Substitutions in a nanobody against a bacterial plasmid maintenance system killer protein

Target sequence: MIINFADKVTEDIFNGLDSKAARSVPQTIWRTAVRKLDMINAAAEIRDLRVPPANRLEKLKGNLSDFYSIRINDQYRIIFRWNNHNAEDVLITDYH

Starting nanobody (VHH): QVQLQESGGGLVQPGGSLRLSCAASGFIFEFASLSWVRQAPEKGLEWVSTIRKFDDSTYYKDSVKGRFTVSRDNAKNTLYLQMNSLKPEDAAQYYCARPPAILTSPRSLDFDLRGQGTQVTVSS

Modelled complex:
Amino acid sequence: MIINFADKVTEDIFNGLDSKAARSVPQTIWRTAVRKLDMINAAAEIRDLRVPPANRLEKLKGNLSDFYSIRINDQYRIIFRWNNHNAEDVLITDYH
Amino acid sequence: QVQLQESGGGLVQPGGSLRLSCAASGFIFEFASLSWVRQAPEKGLEWVSTIRKFDDSTYYKDSVKGRFTVSRDNAKNTLYLQMNSLKPEDAAQYYCARPPAILTSPRSLDFDLRGQGTQVTVSS
């Protein structure tokens, strides 16, 4: 279950709000982003997010070593901490 | 402004039919799951039906299955409840409600938005 979000942008998109903050992410990805956020919220265990394979579930390295990632598209992903069946600091971000 | 507004209530005979509507504004309608809940004078709030975001999966309280149909029109931002074969125990104030996006249970009475309600009365 998602416990919190790392920014207002991700929170507003998850809640279906067409806010100025949400528009910093292209509206063309919002439907996919919400579907992926729903998968994270519904997951009982981290391995549940290996399906579908297009999620490209991975554990990040370096400064983000506590984070997992699932893919939205070639430019955007969702990163989050996973702890005791919960997702924390959930964030829509780009690949750089 | 985020709002839900119900309409279509009224007086109907037992066995009759009624269609409730719920107009939504201020949020992206198709990204939300939406529920019908009701309250009779001597009873607490009771969950009736839910339609799930994206895939439109529908869920019903057992006592209304086969009689009630929840649906929505994303182009009109409107939720519907078609009520057939109405019984005296269906008489209540009916509300449309939006559960928090975090909530996964379709049967919850936890919601972050609710309308003012519309009255359904069933009498001969």

The site on the killer protein combines helical residues I13, F14, N15, W30, R31, V34, R35, D38 and N41 with loop residues I2, F5, G16 and L17. Numbering runs sequentially along each chain and follows no antibody scheme, and every substitution is in the nanobody. All structures and effects on binding here come from computation, not experiment.

Each variant is built on and compared with the current lead, which at first is the starting nanobody.

1. For I102W, the call is improved predicted binding, and the variant becomes the current lead. In CDR3, both isoleucine and tryptophan rest against target F14 and make a backbone hydrogen bond to target N41. The partners are the same, so any benefit from the larger hydrophobic surface is an inference.

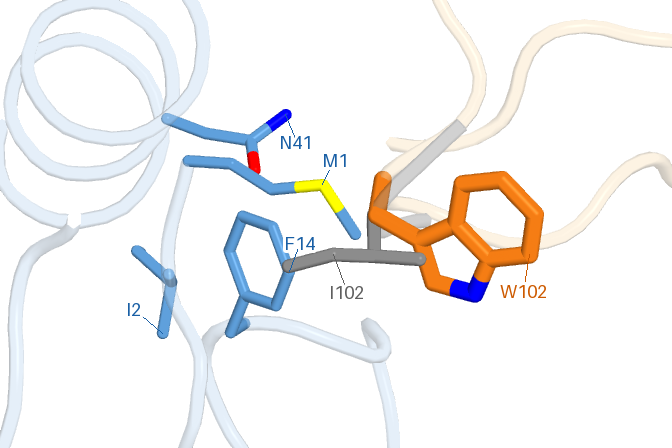
I102W near target M1, I2, F14 and N41, with the old side chain gray, the new one orange and target residues blue. Dashes in these pictures mark polar contacts in a single prediction; the discussion ignores those that don't recur across predictions.

2. The I28T/F31M change is predicted to hurt binding badly. In the lead's CDR1, I28 shares a backbone hydrogen bond with target G16 and lies against G16, D18 and W30, while F31 covers target W30, R31 and V34. The variant cannot be placed reliably. Lost hydrophobic bulk may be the cause, but neither substitution can be blamed alone.

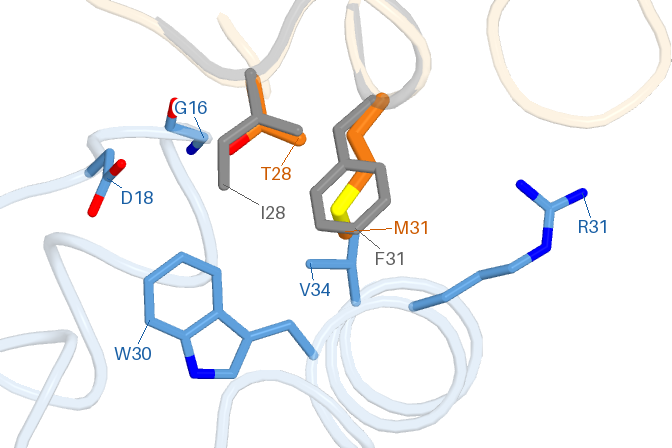
I28T/F31M laid onto the earlier pose, with target G16, D18, W30, R31 and V34.

3. Grafting W102L onto the current lead improves its predicted grip, and leucine is carried forward. It keeps tryptophan's contacts with target F14 and N41 and adds target I2 and F5, although binder I28 loses touch with target D18. Leucine probably fits this hydrophobic cluster better than a broad, rigid ring does.

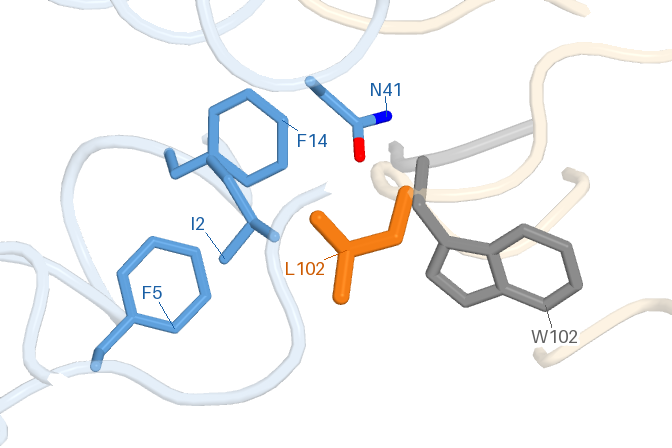
W102L with target I2, F5, F14 and N41.

4. With L102M, predicted binding is weakened. Methionine reaches the same target residues, I2, F5 and F14, and retains the backbone bond to N41. The contacts do not explain the drop, though a more flexible side chain may cost more to hold in place.

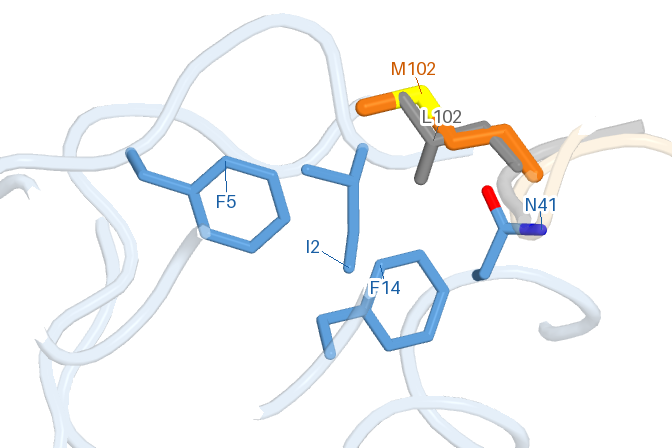
L102M with target I2, F5, F14 and N41.

5. The F54T change hurts computed binding severely. In CDR2, F54 lies across target R31, V34 and R35, whereas threonine only grazes R31, V34 and D38. New contacts from binder I28 to target D18 and binder K53 to target D38 do not compensate. The ring likely matters because it covers the valine and the aliphatic stems of both arginines.

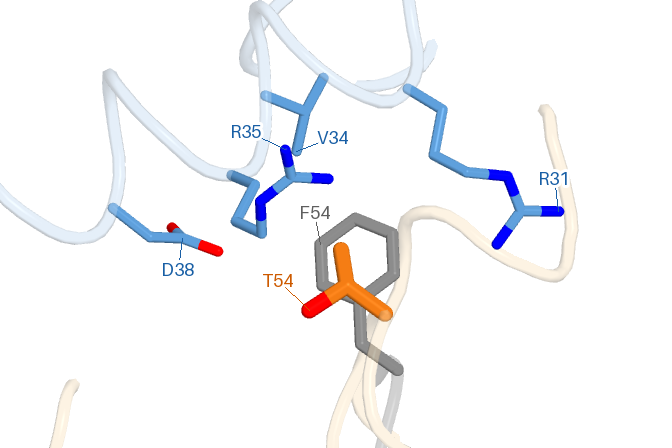
F54T with target R31, V34, R35 and D38.

6. Putting L102S into the current lead greatly loosens its modelled grip. Serine keeps target F14 and the backbone bond to N41 but loses I2 and F5, while binder I28 regains target D18. A small polar side chain seems unable to fill this hydrophobic patch.

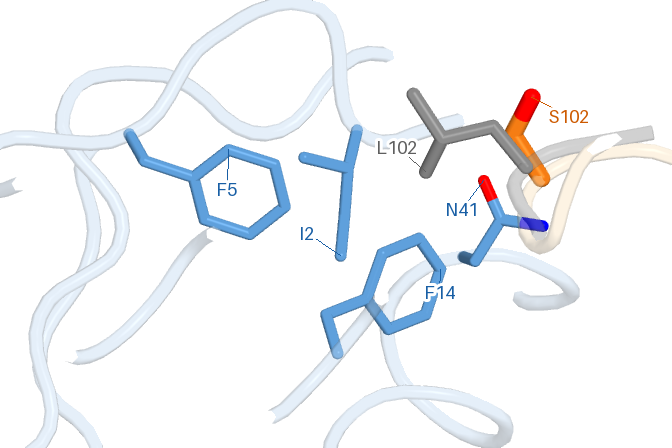
L102S with target I2, F5, F14 and N41.

7. For F27L, the prediction is much weaker binding. F27 in CDR1 only brushes target G16 and L17, and leucine settles against G16, but the neighbors shift. Binder I28 and F31 lose their packing against target G16, and F31 also loses target V34. In exchange, binder G26 and I28 engage target D18, and binder R98 hydrogen bonds to the backbone of target N15. This suggests that F27 supports the shape of CDR1.

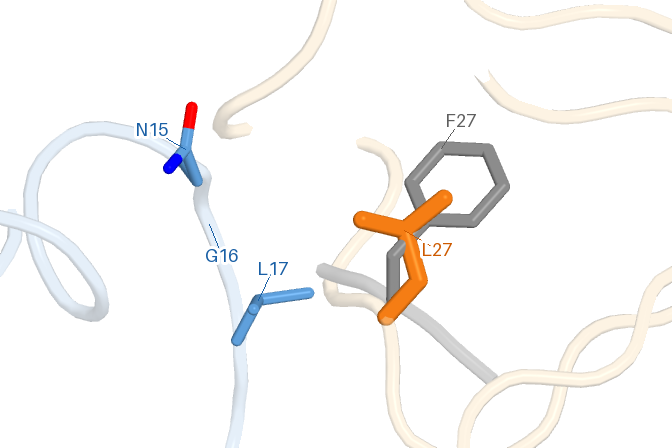
F27L with target N15, G16 and L17.

8. The K53D change is expected to hurt binding badly. K53 in CDR2 forms a salt bridge with target D38, and the aspartate variant has no dependable modelled position. Repulsion between two neighboring carboxylates is a plausible reason.

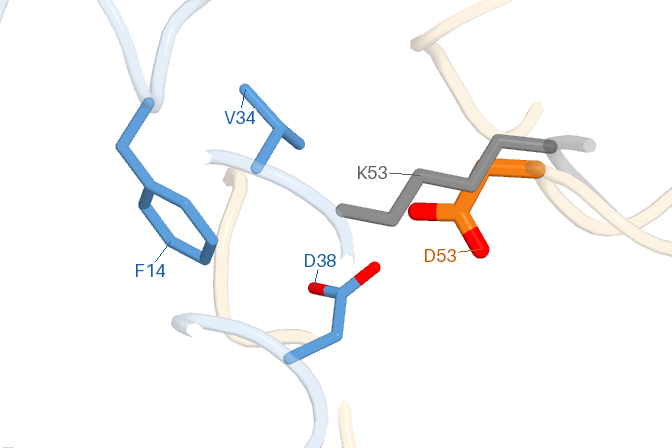
K53D laid onto the earlier pose, with target F14, V34 and D38.

9. Grafting F54Y onto the current lead sharply loosens its predicted grip. Phenylalanine sits against target R31, V34 and R35, but with tyrosine the binding geometry becomes uncertain. The added hydroxyl may lack room or a hydrogen bond partner, though there are no trustworthy contacts to confirm this.

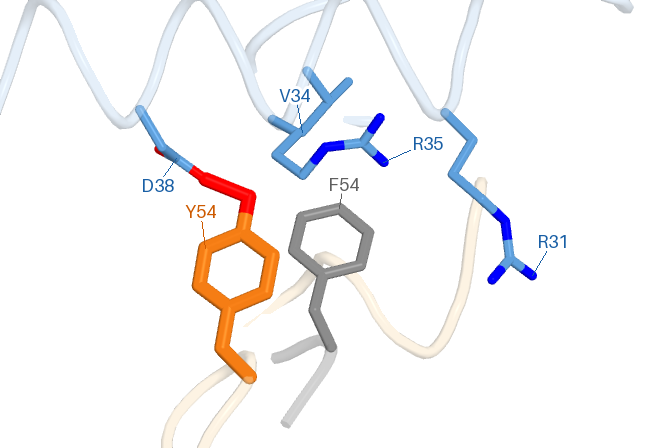
F54Y with target R31, V34, R35 and D38.

10. With A101Y, computed binding is weakened. Alanine in CDR3 contacts target F14 and N15. Tyrosine keeps both and adds a hydrogen bond to the N15 backbone, so the contacts alone do not account for the loss. Perhaps the position has little room for a ring.

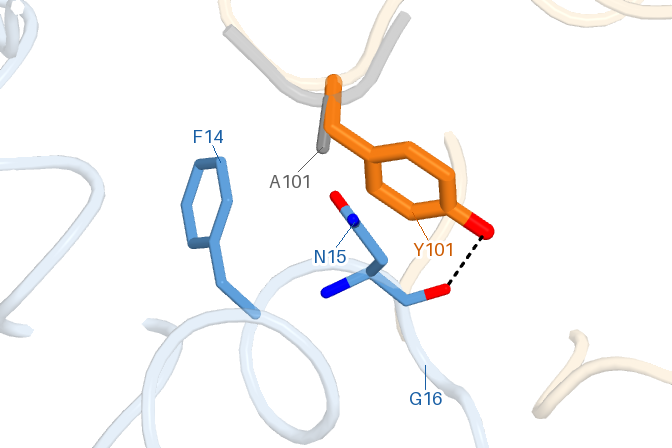
A101Y with target F14, N15 and G16.

11. The K53R/R98Y change greatly hurts predicted binding. R53 keeps the salt bridge to target D38 and adds contact with target V34 and a hydrogen bond to the F14 backbone. Y98 bonds to the backbone of target N15, a residue R98 hardly reaches, and binder I28 regains target D18. However, binder L102 loses its backbone bond to target N41, which may mean CDR3 is displaced. The two substitutions' effects cannot be separated.

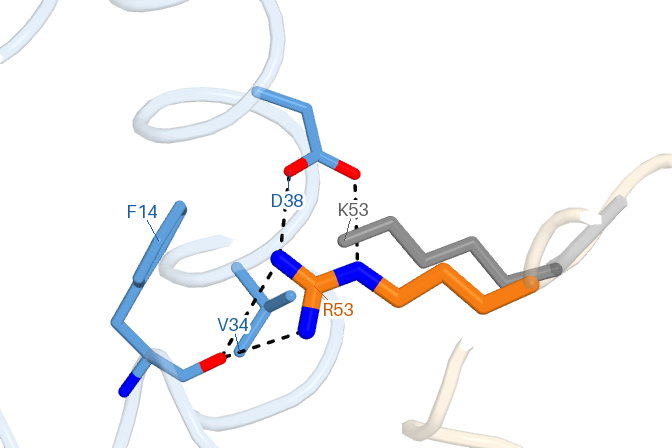
K53R with target F14, V34 and D38.

12. Adding S33T/T104I leaves the current lead's predicted grip about the same, and the pair is not kept. Binder position 33 has no stable target contact with either side chain. T104 skims target N41, and isoleucine skims N41 and A42, consistent with a peripheral position.

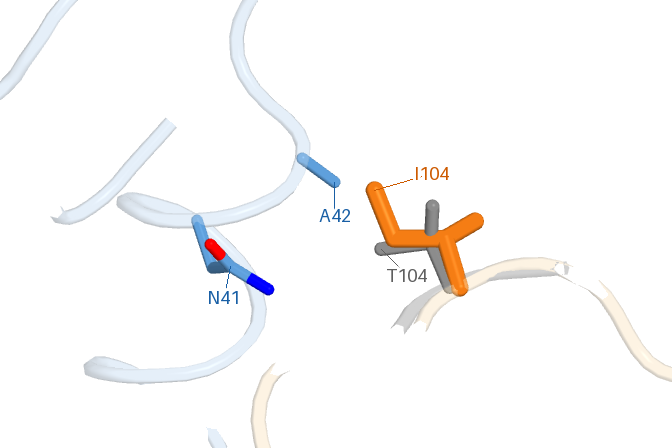
T104I with target N41 and A42.

13. For L34M/L103D, the call is improved predicted binding, and both substitutions join L102 in the current lead. Neither binder position, 34 in CDR1 or 103 in CDR3, makes a lasting target contact before or after. An indirect effect on loop shape is possible, but the contacts offer no explanation and neither substitution can take the credit alone.

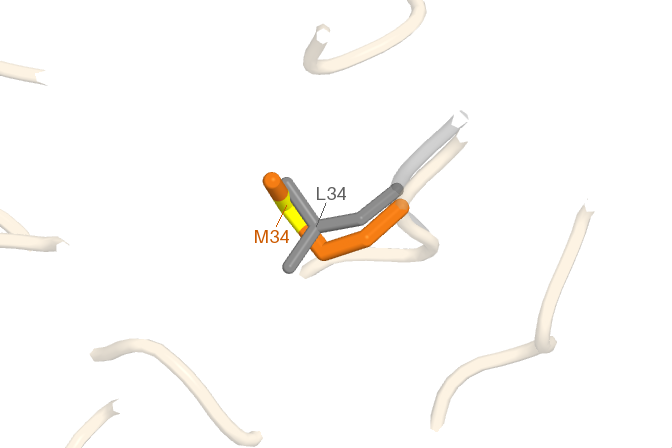
L34M, with no target residue close enough to be drawn.

14. The R98L change hurts modelled binding. R98 in CDR3 makes only glancing contact with target N15, and leucine has no persistent contact at all. The long polar arginine may suit this edge of the site or help support its own loop.

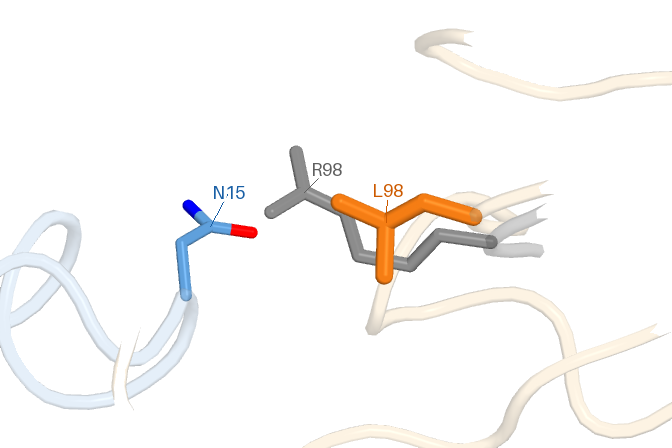
R98L with target N15.

15. Grafting F27Y onto the current lead leaves its computed grip essentially unchanged, so F27 stays. Both rings lightly touch target G16 and L17. Set beside the leucine result, this suggests that an aromatic ring is the useful feature and that a hydroxyl is tolerated here.

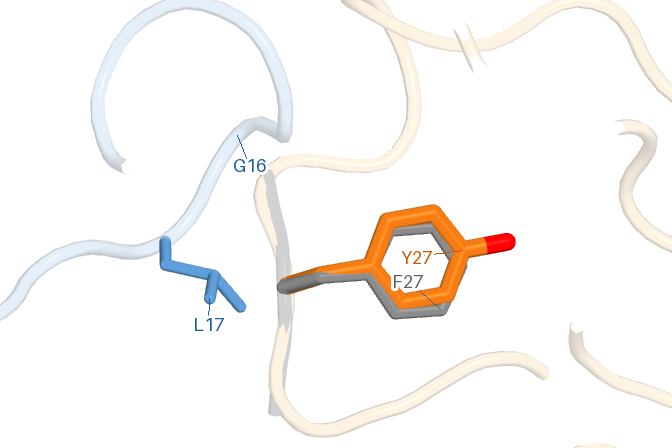
F27Y with target G16 and L17.

16. With K53T, predicted binding is much weakened. The salt bridge to target D38 gives way to a marginal contact. Since threonine is neutral, losing lysine's charge and reach appears costly even without the repulsion that aspartate could bring.

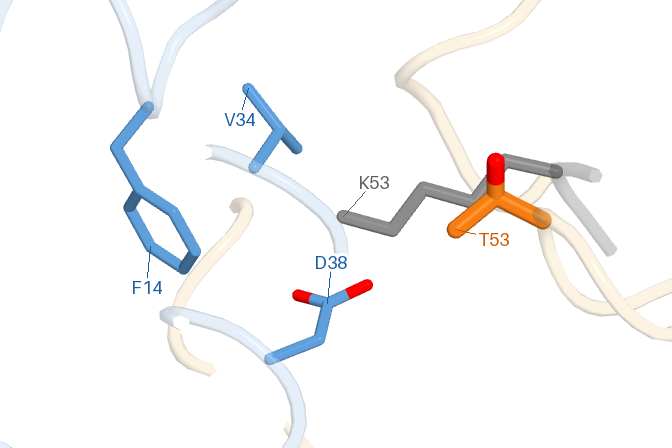
K53T with target F14, V34 and D38.

17. The F31E/L102Y change is predicted to hurt binding severely. In the current lead, F31 covers target G16, W30, R31 and V34, while L102 meets target I2, F14 and N41 and makes its backbone bond to N41. No reliable arrangement emerges for the variant. A charge on one largely hydrophobic patch and a bulky ring on the other could each contribute.

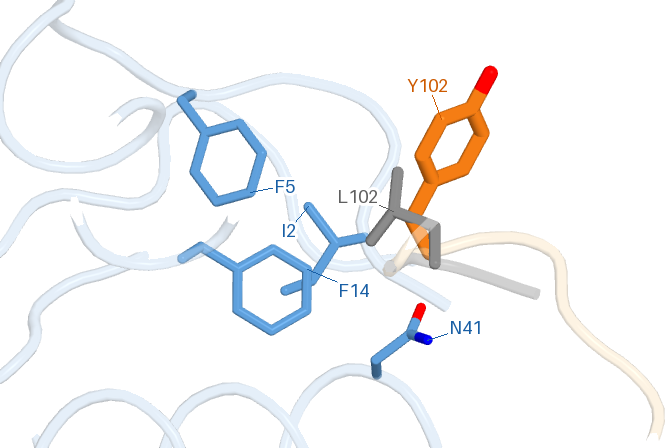
L102Y laid onto the earlier pose, with target I2, F5, F14 and N41.

18. Putting F27N into the current lead greatly loosens its expected grip. Although F27 scarcely meets target G16 and L17, the asparagine variant cannot be positioned with confidence. This again fits a structural role for the ring in CDR1.

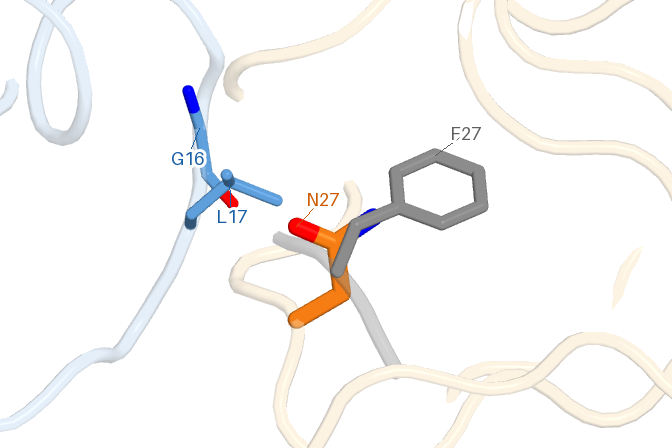
F27N with target G16 and L17.

The best design overall is variant 13, which differs from the start by L34M/I102L/L103D. It has a confidently modelled interface and is predicted to bind far better than the starting nanobody.

Final sequence: QVQLQESGGGLVQPGGSLRLSCAASGFIFEFASMSWVRQAPEKGLEWVSTIRKFDDSTYYKDSVKGRFTVSRDNAKNTLYLQMNSLKPEDAAQYYCARPPALDTSPRSLDFDLRGQGTQVTVSS

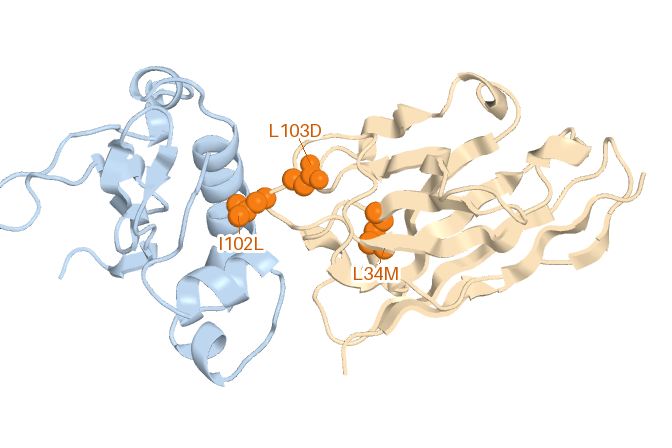
The whole final complex, with the target pale blue, the nanobody pale orange and the side chains that differ from the start as orange spheres.

For this target, the predictions favor closely fitted hydrophobic side chains around a salt bridge. In CDR1, I28 and F31 cover the target surface around G16 and W30, with a backbone bond from I28 to G16, though neither is varied alone. CDR2 does best with lysine at 53 facing target D38 and phenylalanine at 54 across target R31, V34 and R35. CDR3 does best with a small alanine at 101 beside target F14, and with leucine at 102 reaching target I2 and F14 while its backbone bonds to N41.

Around that core, the predictions favor an aromatic ring at binder position 27, arginine at 98, and M34 with D103 as a pair. They argue against short neutral or acidic residues at 53, threonine or tyrosine at 54, and a small polar residue at 102. They also discourage adding bulk just to gain hydrogen bonds, since A101Y and K53R/R98Y both gain such bonds and are still predicted to bind less well.